# Mutations in a nanobody modelled against a DUF4339 domain

The starting design was a nanobody (VHH) set against a DUF4339 domain-containing protein from Pirellulaceae. All structures and binding effects were computed rather than measured, and may be mistaken. Numbering is sequential along each chain, with no antibody scheme applied.

Target sequence: MATRWFYKLGGRTEGPISGADLLVKVREGVIKQGSWVRKDDSAWFPAEEVNGLFEAAFRDQPGKISKETPTEYHGD

Starting design: QVQLQESGGGLVQAGGSLRLSCTASGRSISDFSVGWFRQAPGKDREFVAAIGRLRGSTDNAGSVKGRFTISRDNAKNTVYLQMNSLKPEDTAVYYCAAVSINFDESEEDEIYWGQGTQVTVSS

CDR3 placed F103 among the target's W5, G19, L22, L23, L53 and A56, while neighboring residues bonded to target N51 and K39. CDR2 met the acidic target pair E48 and E49, and framework residues F37 and F47 rested on target A43 and W44. Each design was built on the best so far, called the incumbent, and compared with it.

## G52L, T58W and F103I

In CDR2, G52 grazed target E49 and T58 grazed target W36; F103 occupied its hydrophobic site. The triple mutant's affinity was estimated to be lower than the incumbent's. Binder L52 reached target P46, W58 found no lasting partner, and I103 lacked the contacts with target L22 and A56. The pose also shifted, and no single mutation could be blamed.

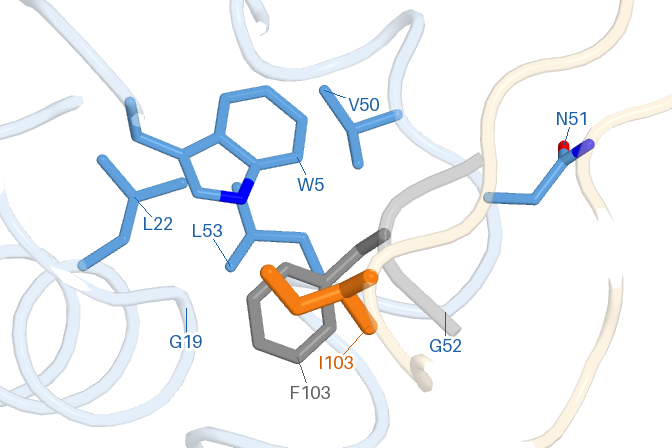
F103I beside target W5, L22 and L53, with the old side chain gray, the new one orange and target residues blue. Only one of the repeated predictions is pictured each time, with dashes for its possible hydrogen bonds; the text follows the consensus of the predictions, so the two can differ.

## S33Q, R55W and S57T

S33 in CDR1 touched target F45 and hydrogen-bonded to E49. In CDR2, R55 formed a salt bridge with target E48, and S57 had no stable partner. This design tied with the incumbent on predicted affinity and was set aside. Binder Q33 lay against target F45 and E49, W55 hydrogen-bonded to E48, and T57 met W36 and P46. New packing may have offset the lost salt bridge.

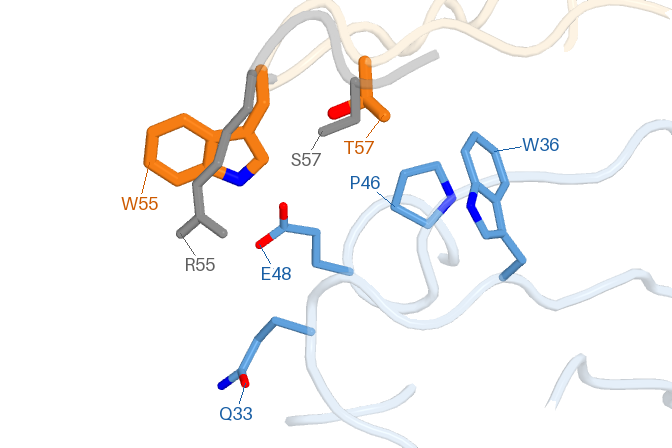
R55W and S57T with target W36, P46 and E48.

## V99P

V99 in CDR3 lay against target F45. Modelled engagement of the target was essentially unchanged by proline, and the incumbent stayed. P99 made no persistent contact, suggesting that valine had contributed little.

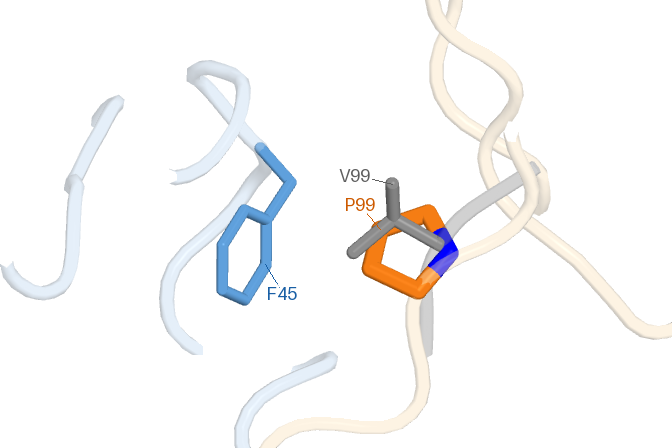
V99P with target F45.

## R53Y, L54T and F103L

The backbones of R53 and L54 in CDR2 bonded to target E49, and F103 sat in its hydrophobic site. Together, the mutations were predicted to be neutral for binding and were not kept. Both backbone bonds survived, T54 added a hydrogen bond to target E49, and L103 still touched target W5, L23 and L53. Backbone bonds need no particular side chain, which may explain the tolerance in CDR2.

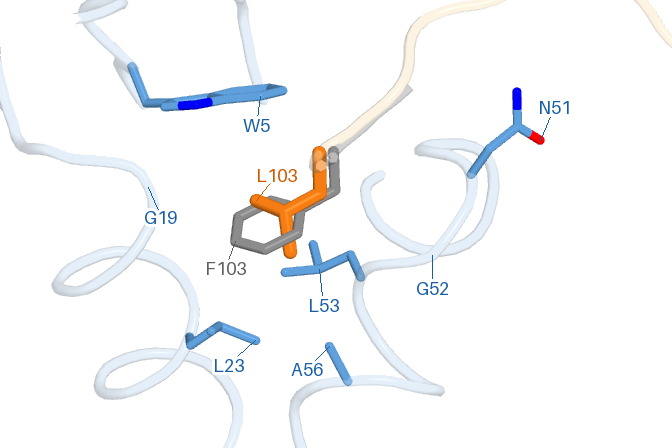
F103L with target W5, L23 and L53.

## F103D

This mutation put aspartate where the binder's ring had met target W5, L22, L23 and L53. Predicted binding went down sharply, and the complex could not be modelled reliably. A short, charged side chain probably lost the nonpolar packing and was costly to withdraw from water.

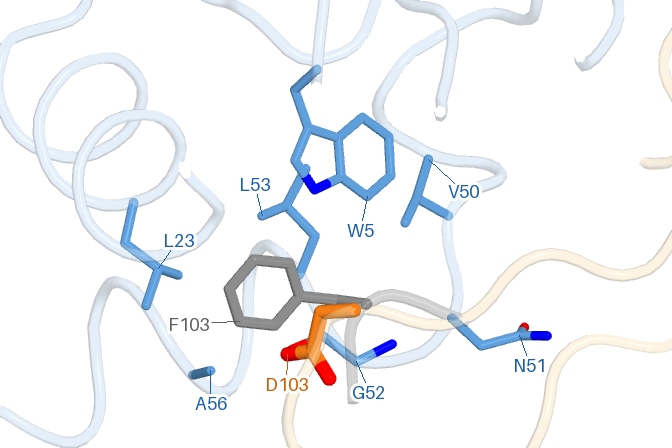
F103D with target W5, L23 and L53.

## R53H

R53 held target E49 through its backbone. The histidine variant was expected to bind about as avidly as the incumbent, which remained in place. H53 preserved that bond and leaned on target E49, again suggesting tolerance at this position.

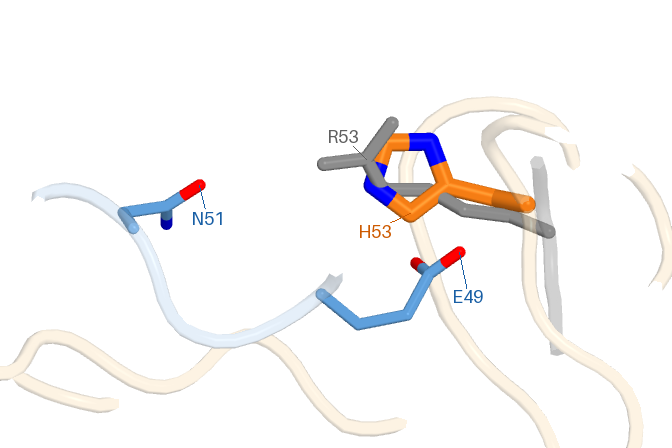
R53H with target E49 and N51.

## S57A

S57 in CDR2 had no consistent target contact. The alanine variant's affinity was estimated to be higher, and it became the incumbent. A57 only brushed target W36 and P46, while binder R53 gained a salt bridge to target E49. Removing a hydroxyl near nonpolar rings may have helped, although such faint contact did not fully explain the gain.

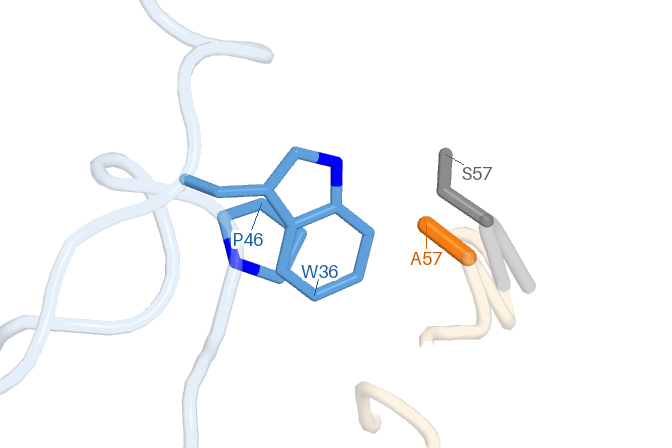
S57A with target W36 and P46.

## R53E, R55T and S100D

R53 and R55 now formed salt bridges with target E49 and E48, respectively, and S100 in CDR3 hydrogen-bonded to target N51. The design lost heavily to the incumbent on predicted affinity. D100 kept the hydrogen bond, but both salt bridges vanished and E53 sat near the like-charged target E49. Making the binder more negative opposite an acidic patch was the likely cause, though the mutations were not separated.

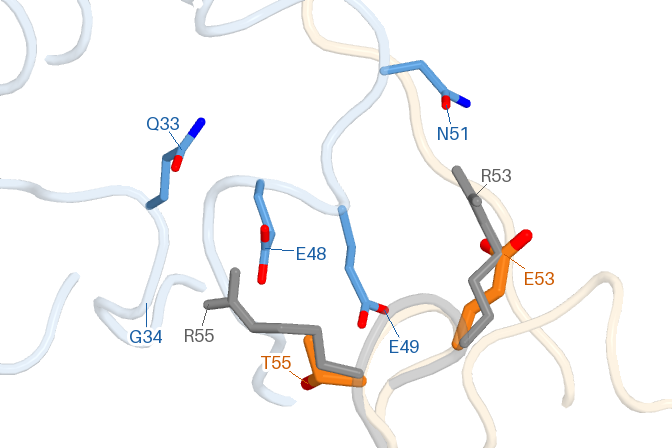
R55T and R53E with target E48, E49 and N51.

## S33E, D59F and N102H

S33 contacted target F45 and E49. D59 in CDR2 touched target W36 and formed a salt bridge with K8, while the backbone of N102 in CDR3 bonded to target K39. Modelled engagement intensified, and all three mutations were carried forward.

F59 spread across target K8, W36, W44, Y73 and G75, and binder N60 and G62 picked up contacts near the target's C terminus. H102 kept the backbone bond and rested on target N51. E33 lay against target F45 and E49, despite sharing the latter's charge. The broader aromatic packing was a plausible source of the gain, but no design isolated it.

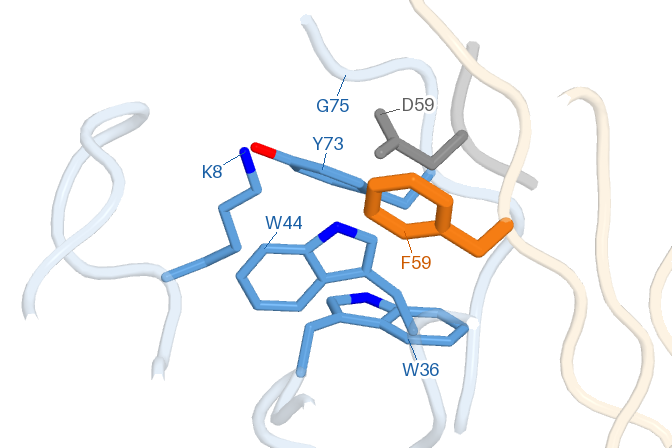
D59F with target K8, W36, W44 and Y73.

## V99E

In the new incumbent, V99 no longer held any regular target contact. Glutamate was predicted to be beneficial for binding and was retained. E99 lay along target S42 and F45 and hydrogen-bonded to the backbone of A43. Its length probably let it reach a polar partner unavailable to valine or proline.

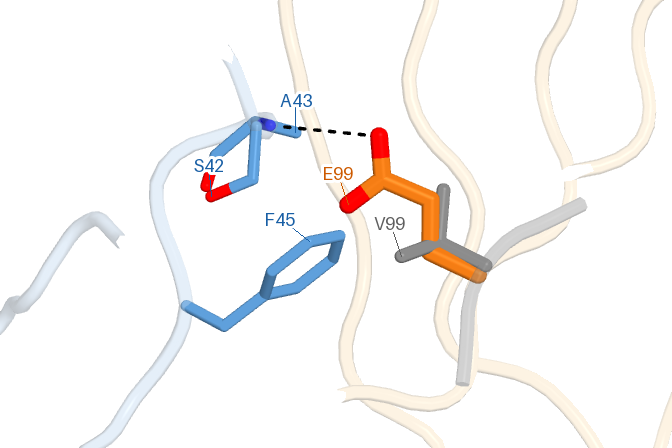
V99E with target S42, A43 and F45.

## R55K

R55 touched target P70 and paired with E48. Computed binding stayed roughly level with lysine, so arginine was kept. K55 lost target P70 but preserved the salt bridge, suggesting that either positive side chain could serve.

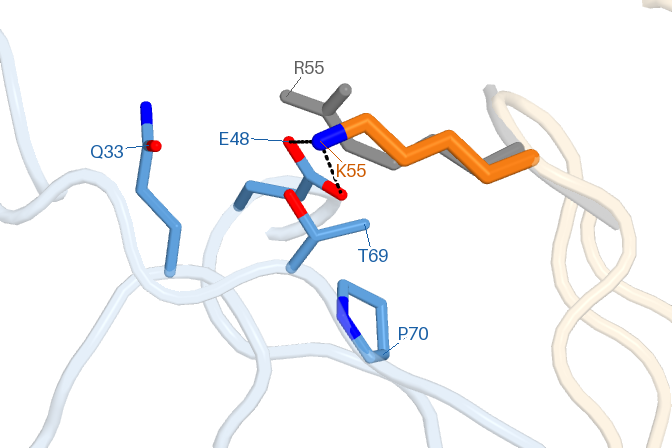
R55K with target E48 and P70.

## V34I

V34 in CDR1 made only marginal contact with target F45. The isoleucine variant was expected to bind about as avidly as the incumbent and was not adopted. I34 remained equally peripheral, so its extra carbon apparently added nothing to the interface.

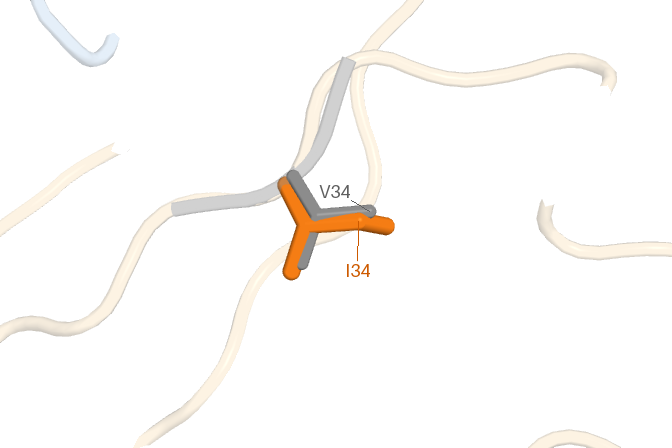
V34I, with no target residue near enough to be drawn.

## E33D, F59V and F103D

E33 lay against target F45 and E49, F59 against W36 and W44, and F103 in its hydrophobic site. The design's affinity was estimated to be far below the incumbent's, and no dependable binding arrangement emerged. F103D alone had done the same earlier, so little could be inferred about the other two mutations.

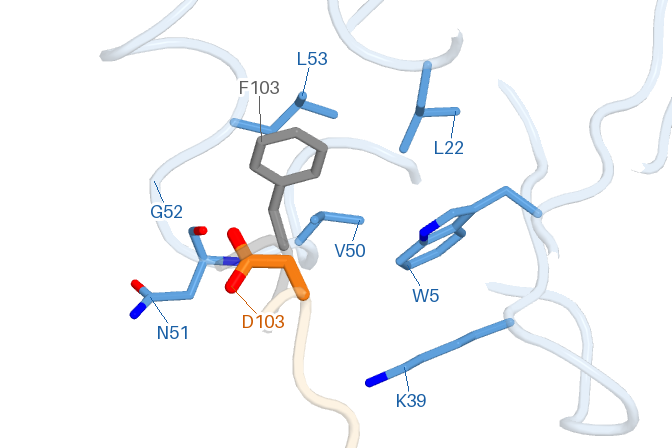
F103D with target W5, L22 and L53.

## A50F

A50 in CDR2 rested on target F45. The phenylalanine variant lost by a wide margin on predicted affinity. F50 touched target F45, P46 and E49, but binder F47 lost target A43 and W44, and R53 lost its salt bridge. The ring probably wedged apart surfaces that had fitted closely.

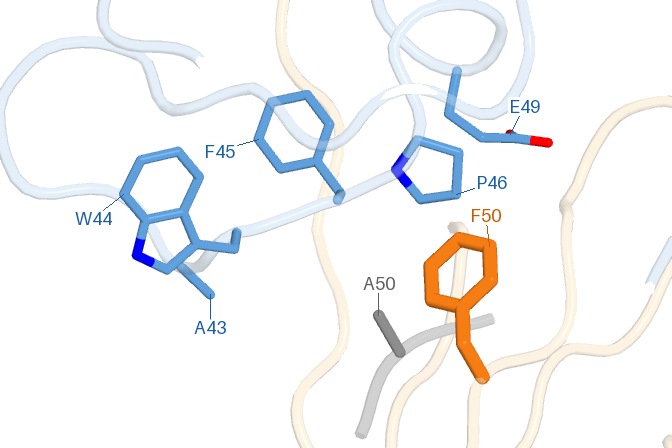
A50F with target W44, F45, P46 and E49.

## G35L

G35 in CDR1 skimmed target A43 and F45. Modelled engagement waned greatly with leucine. L35 gained no real packing, while framework F37 and F47 lost their hold on target A43 and W44. Glycine's lack of a side chain had probably allowed that close approach.

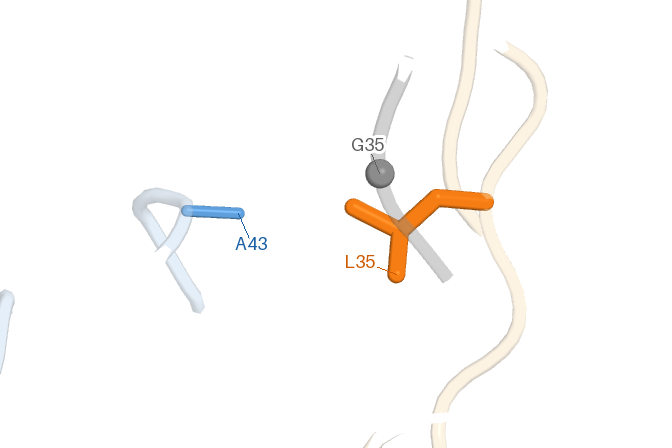
G35L with target A43.

## L54Y, E99D and F103L

L54 touched target E48 and E49, E99 bonded to the backbone of target A43, and F103 occupied its usual site. The combination was predicted to be strongly detrimental to binding. Y54 preserved leucine's contacts, but the shorter D99 missed target S42 and A43, and L103 missed target W5, L22 and A56. F103L had appeared in a neutral design earlier, which cast suspicion on E99D without isolating it.

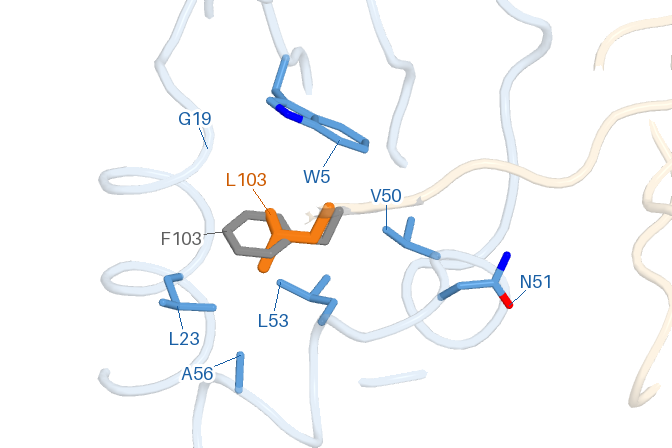
F103L with target W5, L23 and L53.

## F103Y

F103 contacted target W5, G19, L22, L23, L53 and A56. Predicted binding stayed about the same with tyrosine, and phenylalanine was kept. Y103 lost target W5 but held the rest and hydrogen-bonded to the backbone of G19, so the two changes may have balanced.

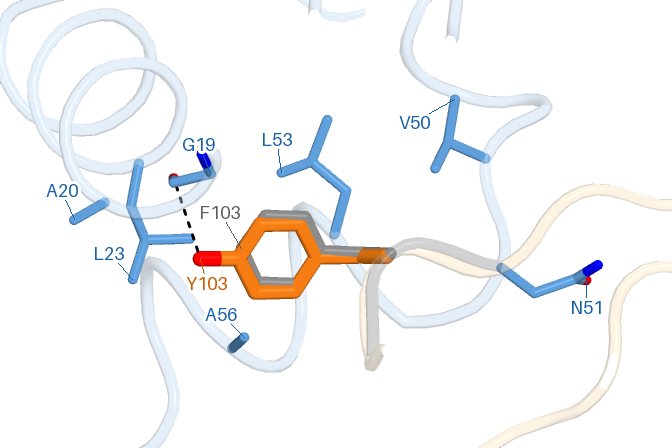
F103Y with target G19, L23 and L53.

## E33R

Binder E33 lay against target F45 and close to the negative charge of E49. The arginine variant was expected to bind much less avidly than the incumbent. R33 touched the same residues without forming a salt bridge, while binder F47 lost target A43 and W44, and A57 lost target W36. The longer side chain may have disturbed the fit, outweighing any benefit of opposite charge.

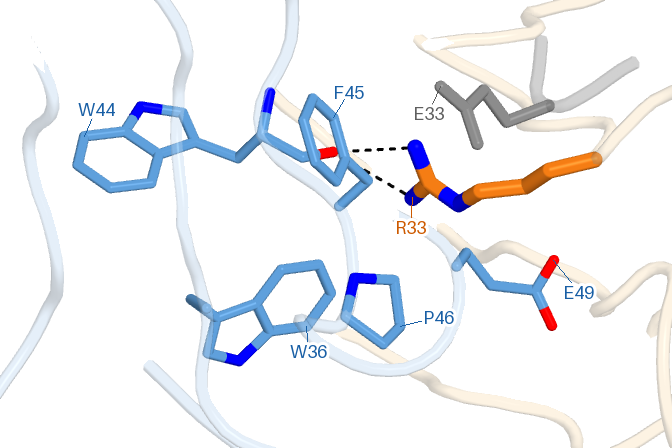
E33R with target W36, W44, F45 and E49.

## The best design and what the target favors

The best design carried S33E, S57A, D59F, V99E and N102H. Its interface was modelled with confidence, and it was predicted to bind far better than the starting design.

Final sequence: QVQLQESGGGLVQAGGSLRLSCTASGRSISDFEVGWFRQAPGKDREFVAAIGRLRGATFNAGSVKGRFTISRDNAKNTVYLQMNSLKPEDTAVYYCAAESIHFDESEEDEIYWGQGTQVTVSS

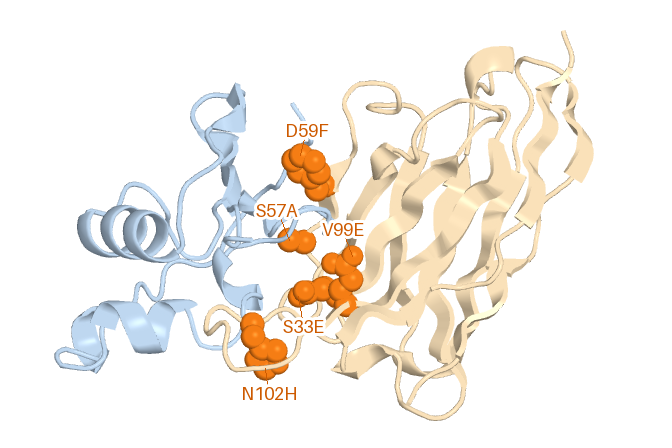
The final complex, with the target pale blue, the binder pale orange and side chains that differ from the start as orange spheres.

The predictions favored an aromatic anchor at binder position 103, either phenylalanine or tyrosine, in the hydrophobic site around target L22, L23 and L53. Nearby, CDR3 supplied backbone bonds to target N51 and K39. Glutamate suited position 99, where it reached the backbone of target A43, and alanine suited position 57. Phenylalanine at 59, against target W36 and W44, was favored only as part of a set with E33 and H102. Basic residues at 53 and 55 complemented target E49 and E48, although uncharged replacements were tolerated in earlier designs.

The predictions argued against aspartate at binder position 103, arginine at 33 and, less certainly, added negative charge facing the acidic pair. They also favored keeping positions 35 and 50 small, apparently so that the framework could lie against target A43 and W44.